Designing a nanobody against an MmcQ/YjbR family protein

Our target is an MmcQ/YjbR family DNA-binding protein from Actinomycetes.

The target sequence: MIGYEDVREWVLALPGCREVFVGEWGRFTLRVGEKVLVLGHEGEHAVTVKASREEQAMLLERAPEVYSKAPYVGRFGWVLVDLAKADPDELREIVEDAWRGTAPKKLVREHDGTS

The starting nanobody, numbered sequentially along its chain: QVQLVESGGGLVQAGDSLRLSCAASGRNISYYNMGWFRQAPGKERERVASILWSDGSTDYADSVKGRFTISRDNAKRTLYLQMNTLKPEDTAVYYCAAGLLSYFRYWGQGTQVTVSS

Folding the sequences together gives this model.
Amino acid sequence: MIGYEDVREWVLALPGCREVFVGEWGRFTLRVGEKVLVLGHEGEHAVTVKASREEQAMLLERAPEVYSKAPYVGRFGWVLVDLAKADPDELREIVEDAWRGTAPKKLVREHDGTS
Amino acid sequence: QVQLVESGGGLVQAGDSLRLSCAASGRNISYYNMGWFRQAPGKERERVASILWSDGSTDYADSVKGRFTISRDNAKRTLYLQMNTLKPEDTAVYYCAAGLLSYFRYWGQGTQVTVSS
């Protein structure tokens, strides 16, 4: 079973990423620069991950017991993930895709070219 | 984890046809979008064709439309690229690729296609 801490570790290993706690929301945010990729909290069994509407539709079709529309921002494609049921390898891919789709293109090229 | 292995490349003459195959393995591989990319010497890698797992929709680079056809056989876990009316400009290393969502994360080793005039 994975937790927010595992997702945090994955995101912070990606170029340009950082964690910021937002007191008004009571949530940690994982960001590339100023753009949010993931919302979550230590000890909770869910995270909200940035995705396109197209990506959201694919995930809901793939595993509706794991993925659902995020509250408020779900109309923009963001996905709520049940960490107790999520496949760790699959979730890591989703998080990395969120980074790849959000980070500056130069940063993505440098990362992909060295790995 | 997903593993991809291309085959079917070779040396052909302009106007010939060639079919590339990509053997794919991994858990739930039928739920991956797949595509073919190519890279000629001194050029950046470019998308040739892709196929979505969700509805089977395909997309092609303008340079190959009407000549190349992408297809997949989920039972055999194989992606194909049928290349007809080959041109010297099609000379490149061709890569099979797979990704869960919008980005291709897994790549094969590549297969060389050389088209002589």
């Amino acid at each position: 079973m994975i937790g927010y801490e595992d997702v945090r570790e994955w995101v912070l290993a990606l170029p340009g990423c950082r964690e910021v706690f937002v007191g008004e929301w009571g949530r940690f945010t994982l960001r590339v620069g100023e753009k949010v990729l993931v919302l979550g909290h230590e000890g909770e069994h869910a995270v909200t991950v940035k995705a396109s509407r197209e990506e959201q539709a694919m995930l809901l079709e793939r595993a509706p017991e794991v993925y659902s529309k995020a509250p408020y921002v779900g109309r923009f494609g963001w996905v709520l993930v049940d960490l107790a049921k999520a496949d760790p390898d699959e979730l890591r891919e989703i998080v990395e895709d969120a980074w790849r789709g959000t980070a500056p293109k130069k940063l993505v090229r440098e990362h992909d070219g060295t790995s | 984890q997903v593993q991809l292995v291309e085959s079917g490349g070779g040396l052909v003459q302009a106007g010939d046809s060639l079919r590339l195959s990509c053997a794919a393995s991994g858990r739930n591989i039928s739920y991956y979008n797949m595509g073919w990319f190519r890279q000629a010497p001194g050029k950046e890698r470019e998308r040739v064709a892709s196929i979505l797992w969700s509805d089977g929709s395909t997309d092609y680079a303008d340079s190959v439309k009407g000549r190349f056809t992408i297809s997949r056989d989920n039972a055999k876990r194989t992606l194909y690229l049928q290349m007809n009316t080959l041109k010297p400009e099609d000379t490149a290393v061709y890569y099979c690729a797979a990704g869960l969502l919008s980005y291709f994360r897994y790549w094969g080793q590549g297969t060389q296609v050389t088209v002589s005039s």

All the structures and effects we discuss are predictions from a model, and none has been checked by experiment.

We begin with L100V, in the nanobody's CDR3, where Leu100 rests against the target's Arg62, Glu90 and Ile94. Computed binding goes down. The model cannot place this mutant on the target with confidence, so we have no new contacts to inspect. Valine is hydrophobic too, but it is shorter and branches closer to the backbone, so it may fail to reach Ile94. The starting design remains our template, the best design so far, on which each mutant is built.

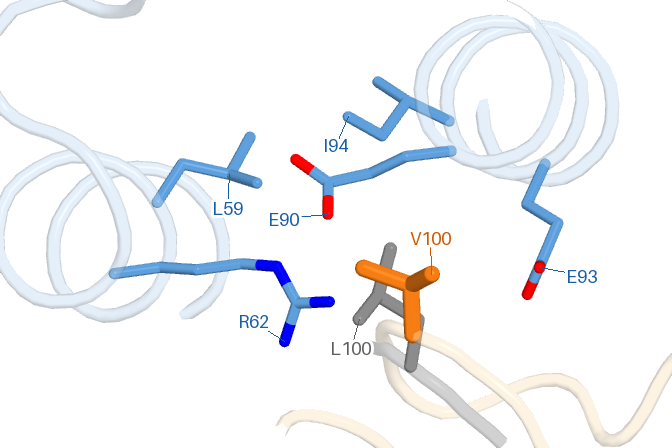
L100V near the target's Arg62, Glu90 and Ile94, with the old side chain in gray, the new one in orange and target residues in blue. These views use one predicted model apiece and draw its polar contacts as dashes; the discussion ignores those that don't recur across predictions.

Now take Y103G, in the same loop. The ring of Tyr103 lies against the target's Asp97, Arg100 and Gly101. With this replacement, computed binding falls sharply, and no reliable arrangement of the complex emerges. Glycine removes the whole contact surface and makes the backbone more flexible, and either could unsettle CDR3.

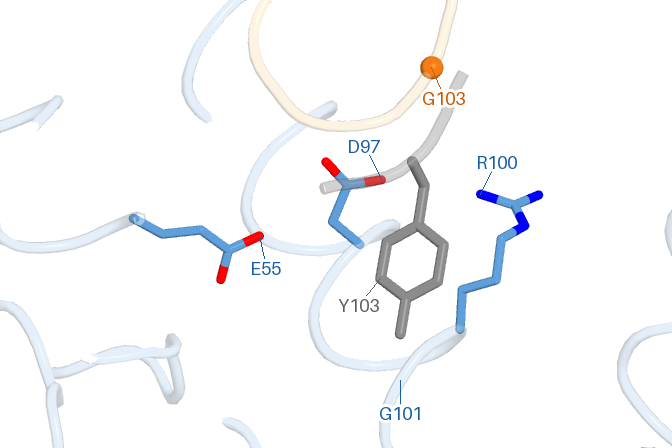
Y103G with the target's Glu55, Asp97, Arg100 and Gly101.

Y31S takes us to CDR1, where Tyr31 leans on the target's Arg62 and hydrogen-bonds to it through the backbone. Here computed binding goes up, and the mutant becomes the template. Serine keeps the backbone bond and gives up the packing, while the binder's Tyr103 loses touch with Asp97 and Gly101. The ring at position 31 is evidently dispensable, but these lost contacts do not explain a gain.

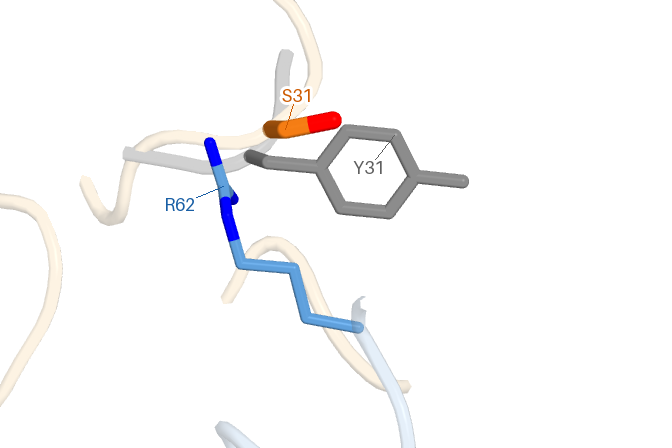
Y31S beside the target's Arg62.

In this template, the binder's Tyr103 touches only the target's Arg100, and Y103W gives it a larger ring. Computed binding drops, so we keep tyrosine. Notice that tryptophan does reach more of the target, covering Asp97 and Gly101 as well as Arg100. Perhaps its bulk is awkward for the loop; in any case, a wider contact need not make a better design.

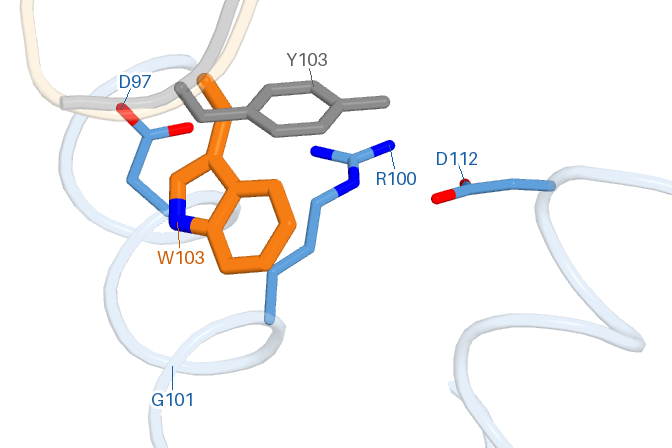
Y103W with the target's Asp97, Arg100, Gly101 and Asp112.

We return to L100V, now with Ser31 in place. The binder's Leu100 still sits against the target's Arg62, Glu90 and Ile94. This time computed binding goes down steeply, and again the position of the nanobody is uncertain. A loss in both backgrounds supports the idea that this spot needs the length or shape of leucine.

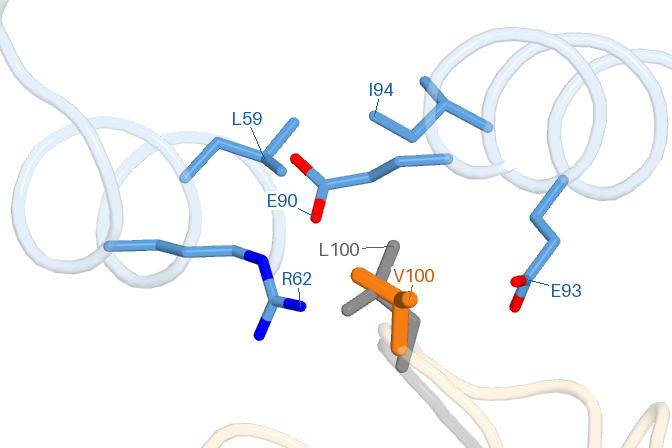
L100V in the Ser31 background, among the target's Leu59, Arg62, Glu90, Glu93 and Ile94.

L52D/D55G changes two CDR2 residues, neither of which makes lasting contact with the target. Computed binding rises, and both replacements go into the template. The new residues do not engage the target either. Elsewhere, though, the binder's Arg27 gains packing and a salt bridge with the target's Asp89, while the binder's Trp53 leaves the target's Met58. A change in loop shape may seat the nanobody a little differently, but we cannot say which replacement is responsible.

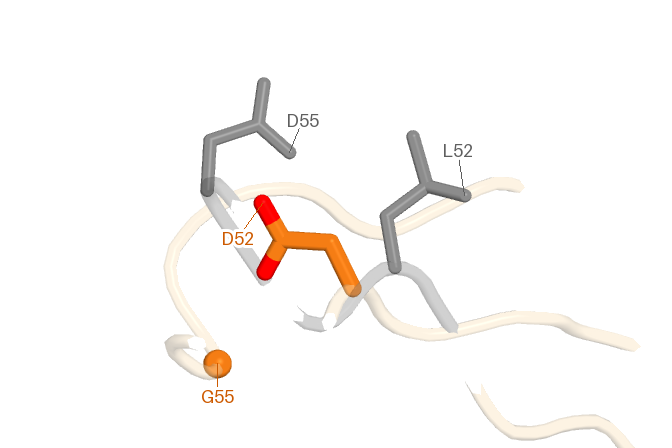
L52D/D55G, with no target residue near enough to draw.

Consider R105K, in CDR3. Arg105 lies against the target's Glu93, hydrogen-bonds to its backbone and forms salt bridges with Glu96 and Asp97, despite the like charge of the target's Arg100 nearby. The result is a large fall in computed binding. Lysine retains only the bridge to Glu96. Positive charge alone seems insufficient: arginine's broad, flat guanidinium group can serve several partners at once in a way that lysine's amine cannot.

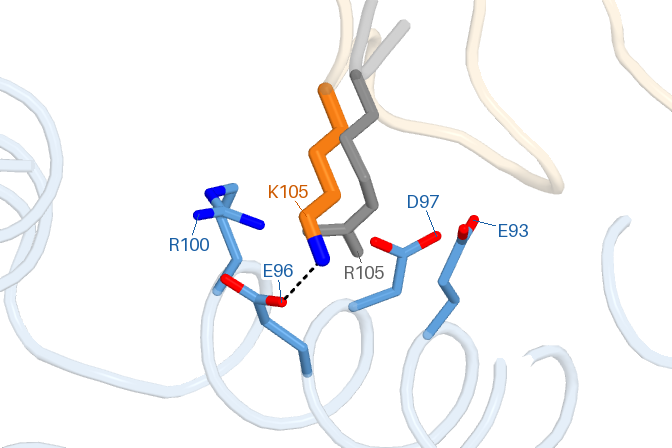
R105K facing the target's Glu93, Glu96, Asp97 and Arg100.

With L101S, we alter a CDR3 leucine that nestles among the target's Glu55, Met58, Leu59 and Ile94. Computed binding goes far down, and the model finds no convincing placement. This is a largely hydrophobic patch on the target's helices, and a small, polar serine probably leaves it unfilled.

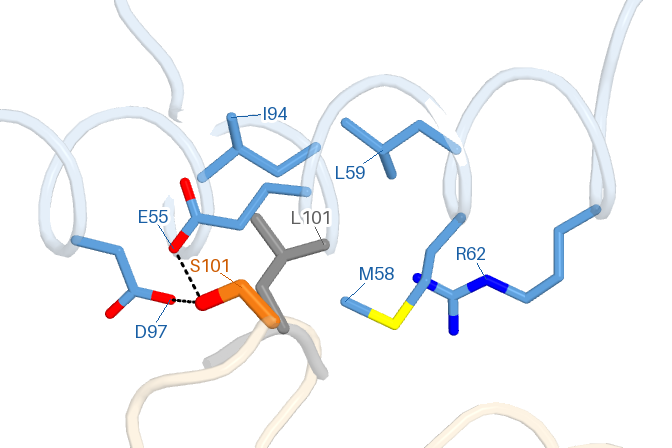
L101S with the target's Glu55, Met58, Leu59, Arg62, Ile94 and Asp97.

L100R/Y103R brings two positive charges into CDR3. The binder's Leu100 touches the target's Arg62, Glu90 and Ile94, and its Tyr103 touches the target's Arg100. Again we see a steep drop in computed binding, with no dependable structure for the complex. Although acidic residues are close by, each new arginine would also neighbor a target arginine, and Ile94 would lose a hydrophobic partner. This mutant cannot tell us how the loss divides between the replacements.

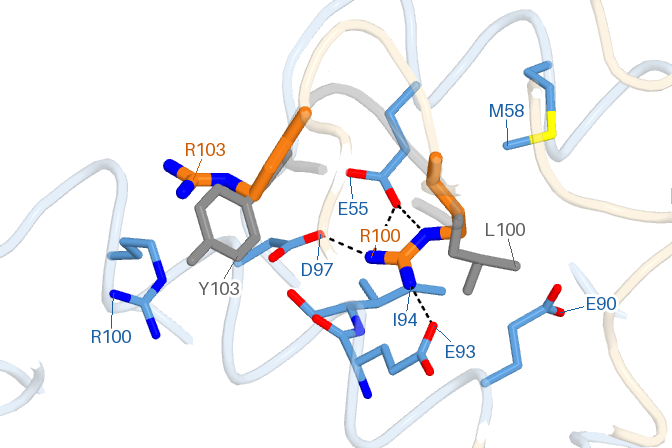
L100R/Y103R with the target's Glu55, Met58, Glu90, Glu93, Ile94, Asp97 and Arg100.

Back in CDR1, S31R replaces a serine whose only contact is the backbone hydrogen bond to the target's Arg62. Computed binding holds about level, so serine stays. Arginine keeps that bond, packs against Arg62 and adds a salt bridge to the target's Glu90, while the binder's Leu100 loses its packing on Arg62. Those changes may cancel. Since a long arginine does as well as serine, small size alone is unlikely to explain serine's advantage over tyrosine.

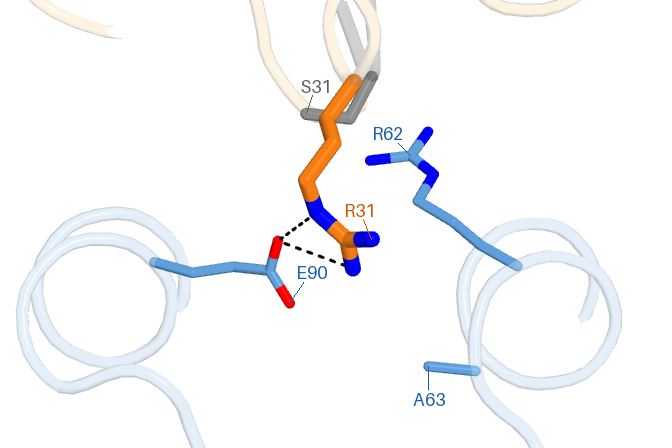
S31R near the target's Arg62, Ala63 and Glu90.

F104W enlarges a CDR3 aromatic residue that has no steady contact with the target. Up goes computed binding, and Trp104 joins the template. Tryptophan also makes no steady contact, but its neighbor Arg105 gains a salt bridge to the target's Glu93, and the binder's Leu100 stops packing against Arg62. The effect is presumably indirect, with the larger ring supporting a slightly different CDR3 conformation.

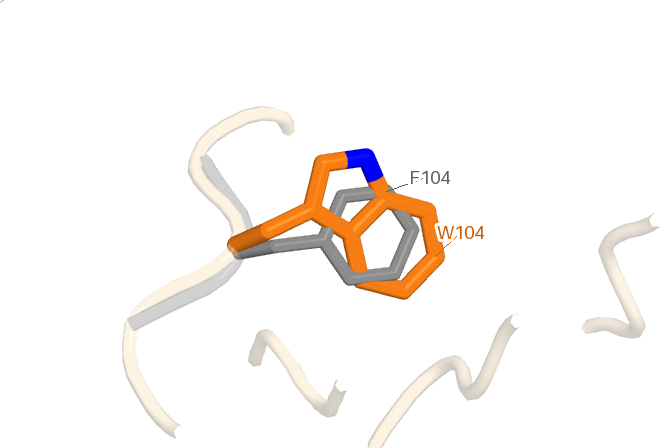
F104W, with no target residue within drawing range.

Y32W/Y106Q changes a tyrosine in CDR1 and another in CDR3, both of which press against the target's Glu93 and hydrogen-bond to it. For this pair, computed binding goes down heavily, and the model no longer settles on a placement. Disturbing the bonds around Glu93 is a plausible cause, though the pair does not separate the two positions.

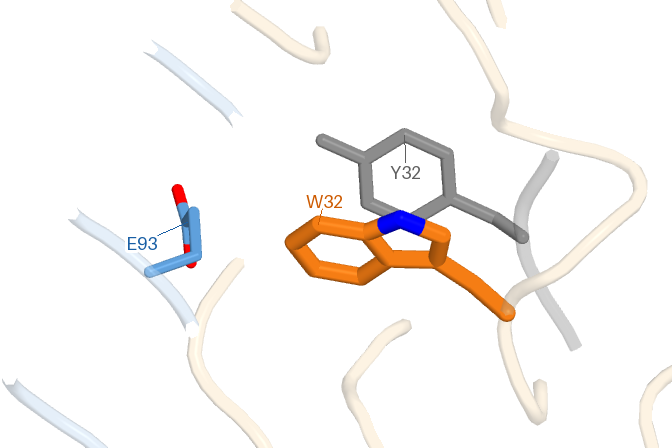
The Y32W replacement of the double mutant, beside the target's Glu93.

So what about Y32W alone, which alters the contact between the binder's Tyr32 and the target's Glu93 but leaves Tyr106 in place? Computed binding still falls a long way, and the placement is again unreliable. Tryptophan here is thus enough to cause a large loss, and the effect of Y106Q remains unknown. The indole may be too bulky, or may hold its hydrogen-bond donor at the wrong angle.

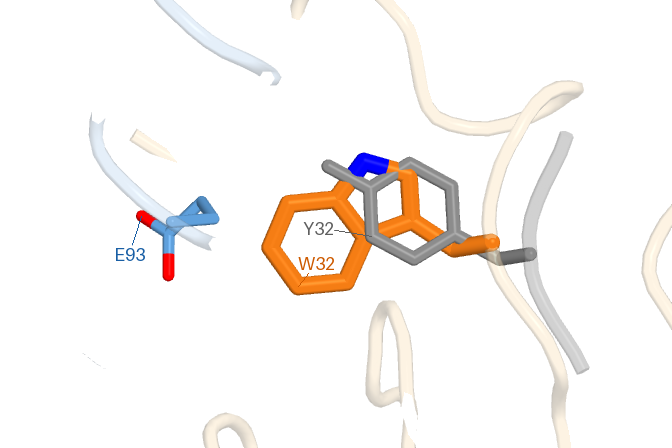
Y32W on its own, next to the target's Glu93.

Y32H puts a smaller ring where the binder's Tyr32 packs and bonds with the target's Glu93. Computed binding is essentially unchanged, and the template keeps tyrosine. Histidine preserves the hydrogen bond without the packing. Meanwhile, the binder's Arg27 loses its packing on Asp89 and a salt bridge to Glu93, and Trp53 loses contact with Glu61. Taken with the tryptophan result, this suggests that position 32 needs a donor that fits beside Glu93 more than it needs a large surface.

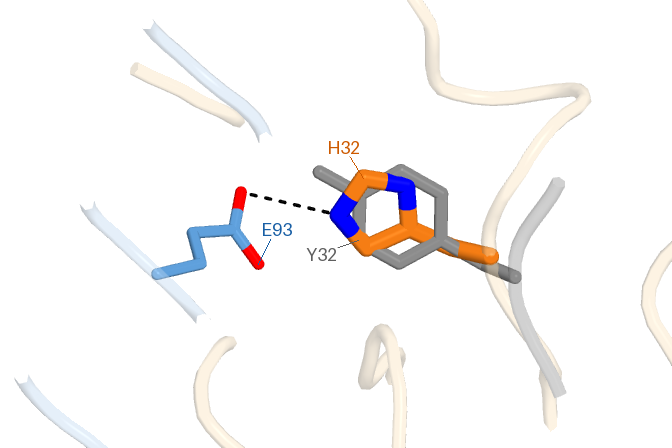
Y32H beside the target's Glu93.

In CDR2, W53K replaces a tryptophan that now lies across the target's Glu61 and Arg62. We get a large drop in computed binding. Lysine does form a salt bridge with Glu61, but the ring's packing is gone. The binder's Tyr32 also stops packing on Glu93, although Leu100 regains Arg62 and Tyr103 regains Asp97. An exposed salt bridge is probably a poor trade for a broad aromatic face, especially with a positive arginine next door.

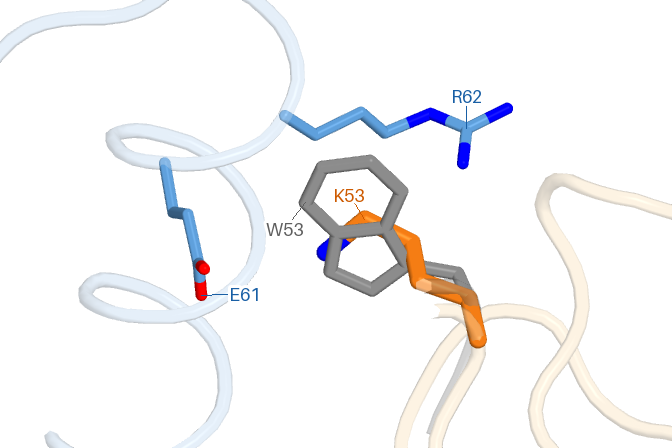
W53K with the target's Glu61 and Arg62.

Now Y103R by itself, where the binder's Tyr103 rests on the target's Arg100. Computed binding goes down sharply. The new arginine touches both Asp97 and Arg100 but forms no salt bridge, and the binder's Leu101 loses contact with the target's Met58. Like charges side by side may contribute. With glycine and tryptophan also falling short, this position seems to suit a neutral ring of tyrosine's size.

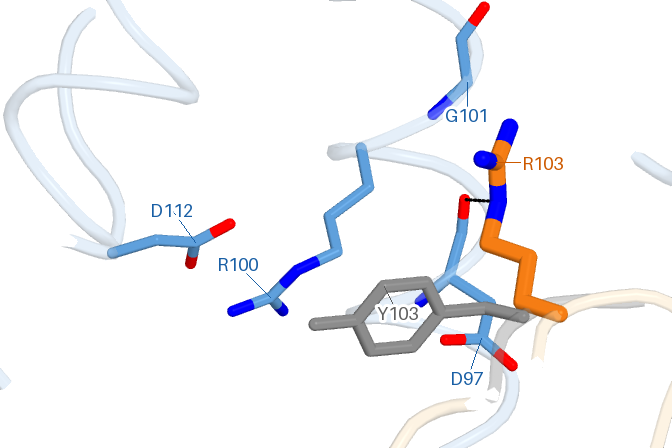
Y103R among the target's Asp97, Arg100, Gly101 and Asp112.

The best design overall is therefore Y31S/L52D/D55G/F104W. Its computed binding is far above that of the starting nanobody, and its interface is predicted with moderate confidence.

Its sequence: QVQLVESGGGLVQAGDSLRLSCAASGRNISSYNMGWFRQAPGKERERVASIDWSGGSTDYADSVKGRFTISRDNAKRTLYLQMNTLKPEDTAVYYCAAGLLSYWRYWGQGTQVTVSS

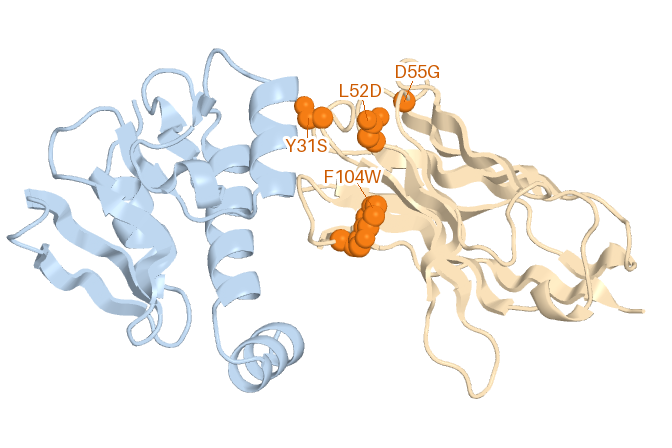
The final complex, with the target in pale blue, the nanobody in pale orange and the side chains that differ from the start as orange spheres.

So what does this target want from a binder? The predictions favor leucines at binder positions 100 and 101, covering the helical patch around the target's Met58, Leu59 and Ile94, with aromatic support from Trp53 against Glu61 and Arg62, and from Tyr103 against the target's Arg100. For the acidic stretch at Glu93, Glu96 and Asp97, they favor arginine at binder position 105, and tyrosine or histidine at 32 to bond with Glu93. The binder's Arg27, Ser102 and Tyr106 add polar contacts in the model, though none is varied alone.

Position 31 holds the target's Arg62 through its backbone and accepts serine or arginine. Residues without steady target contact also deserve attention, since L52D/D55G and F104W raise computed binding. The predictions argue against shortening the leucines, putting tryptophan at 32 or 103, removing the ring at 103, exchanging Arg105 for lysine, and trading packing side chains for positive charges simply because the target has acidic residues nearby.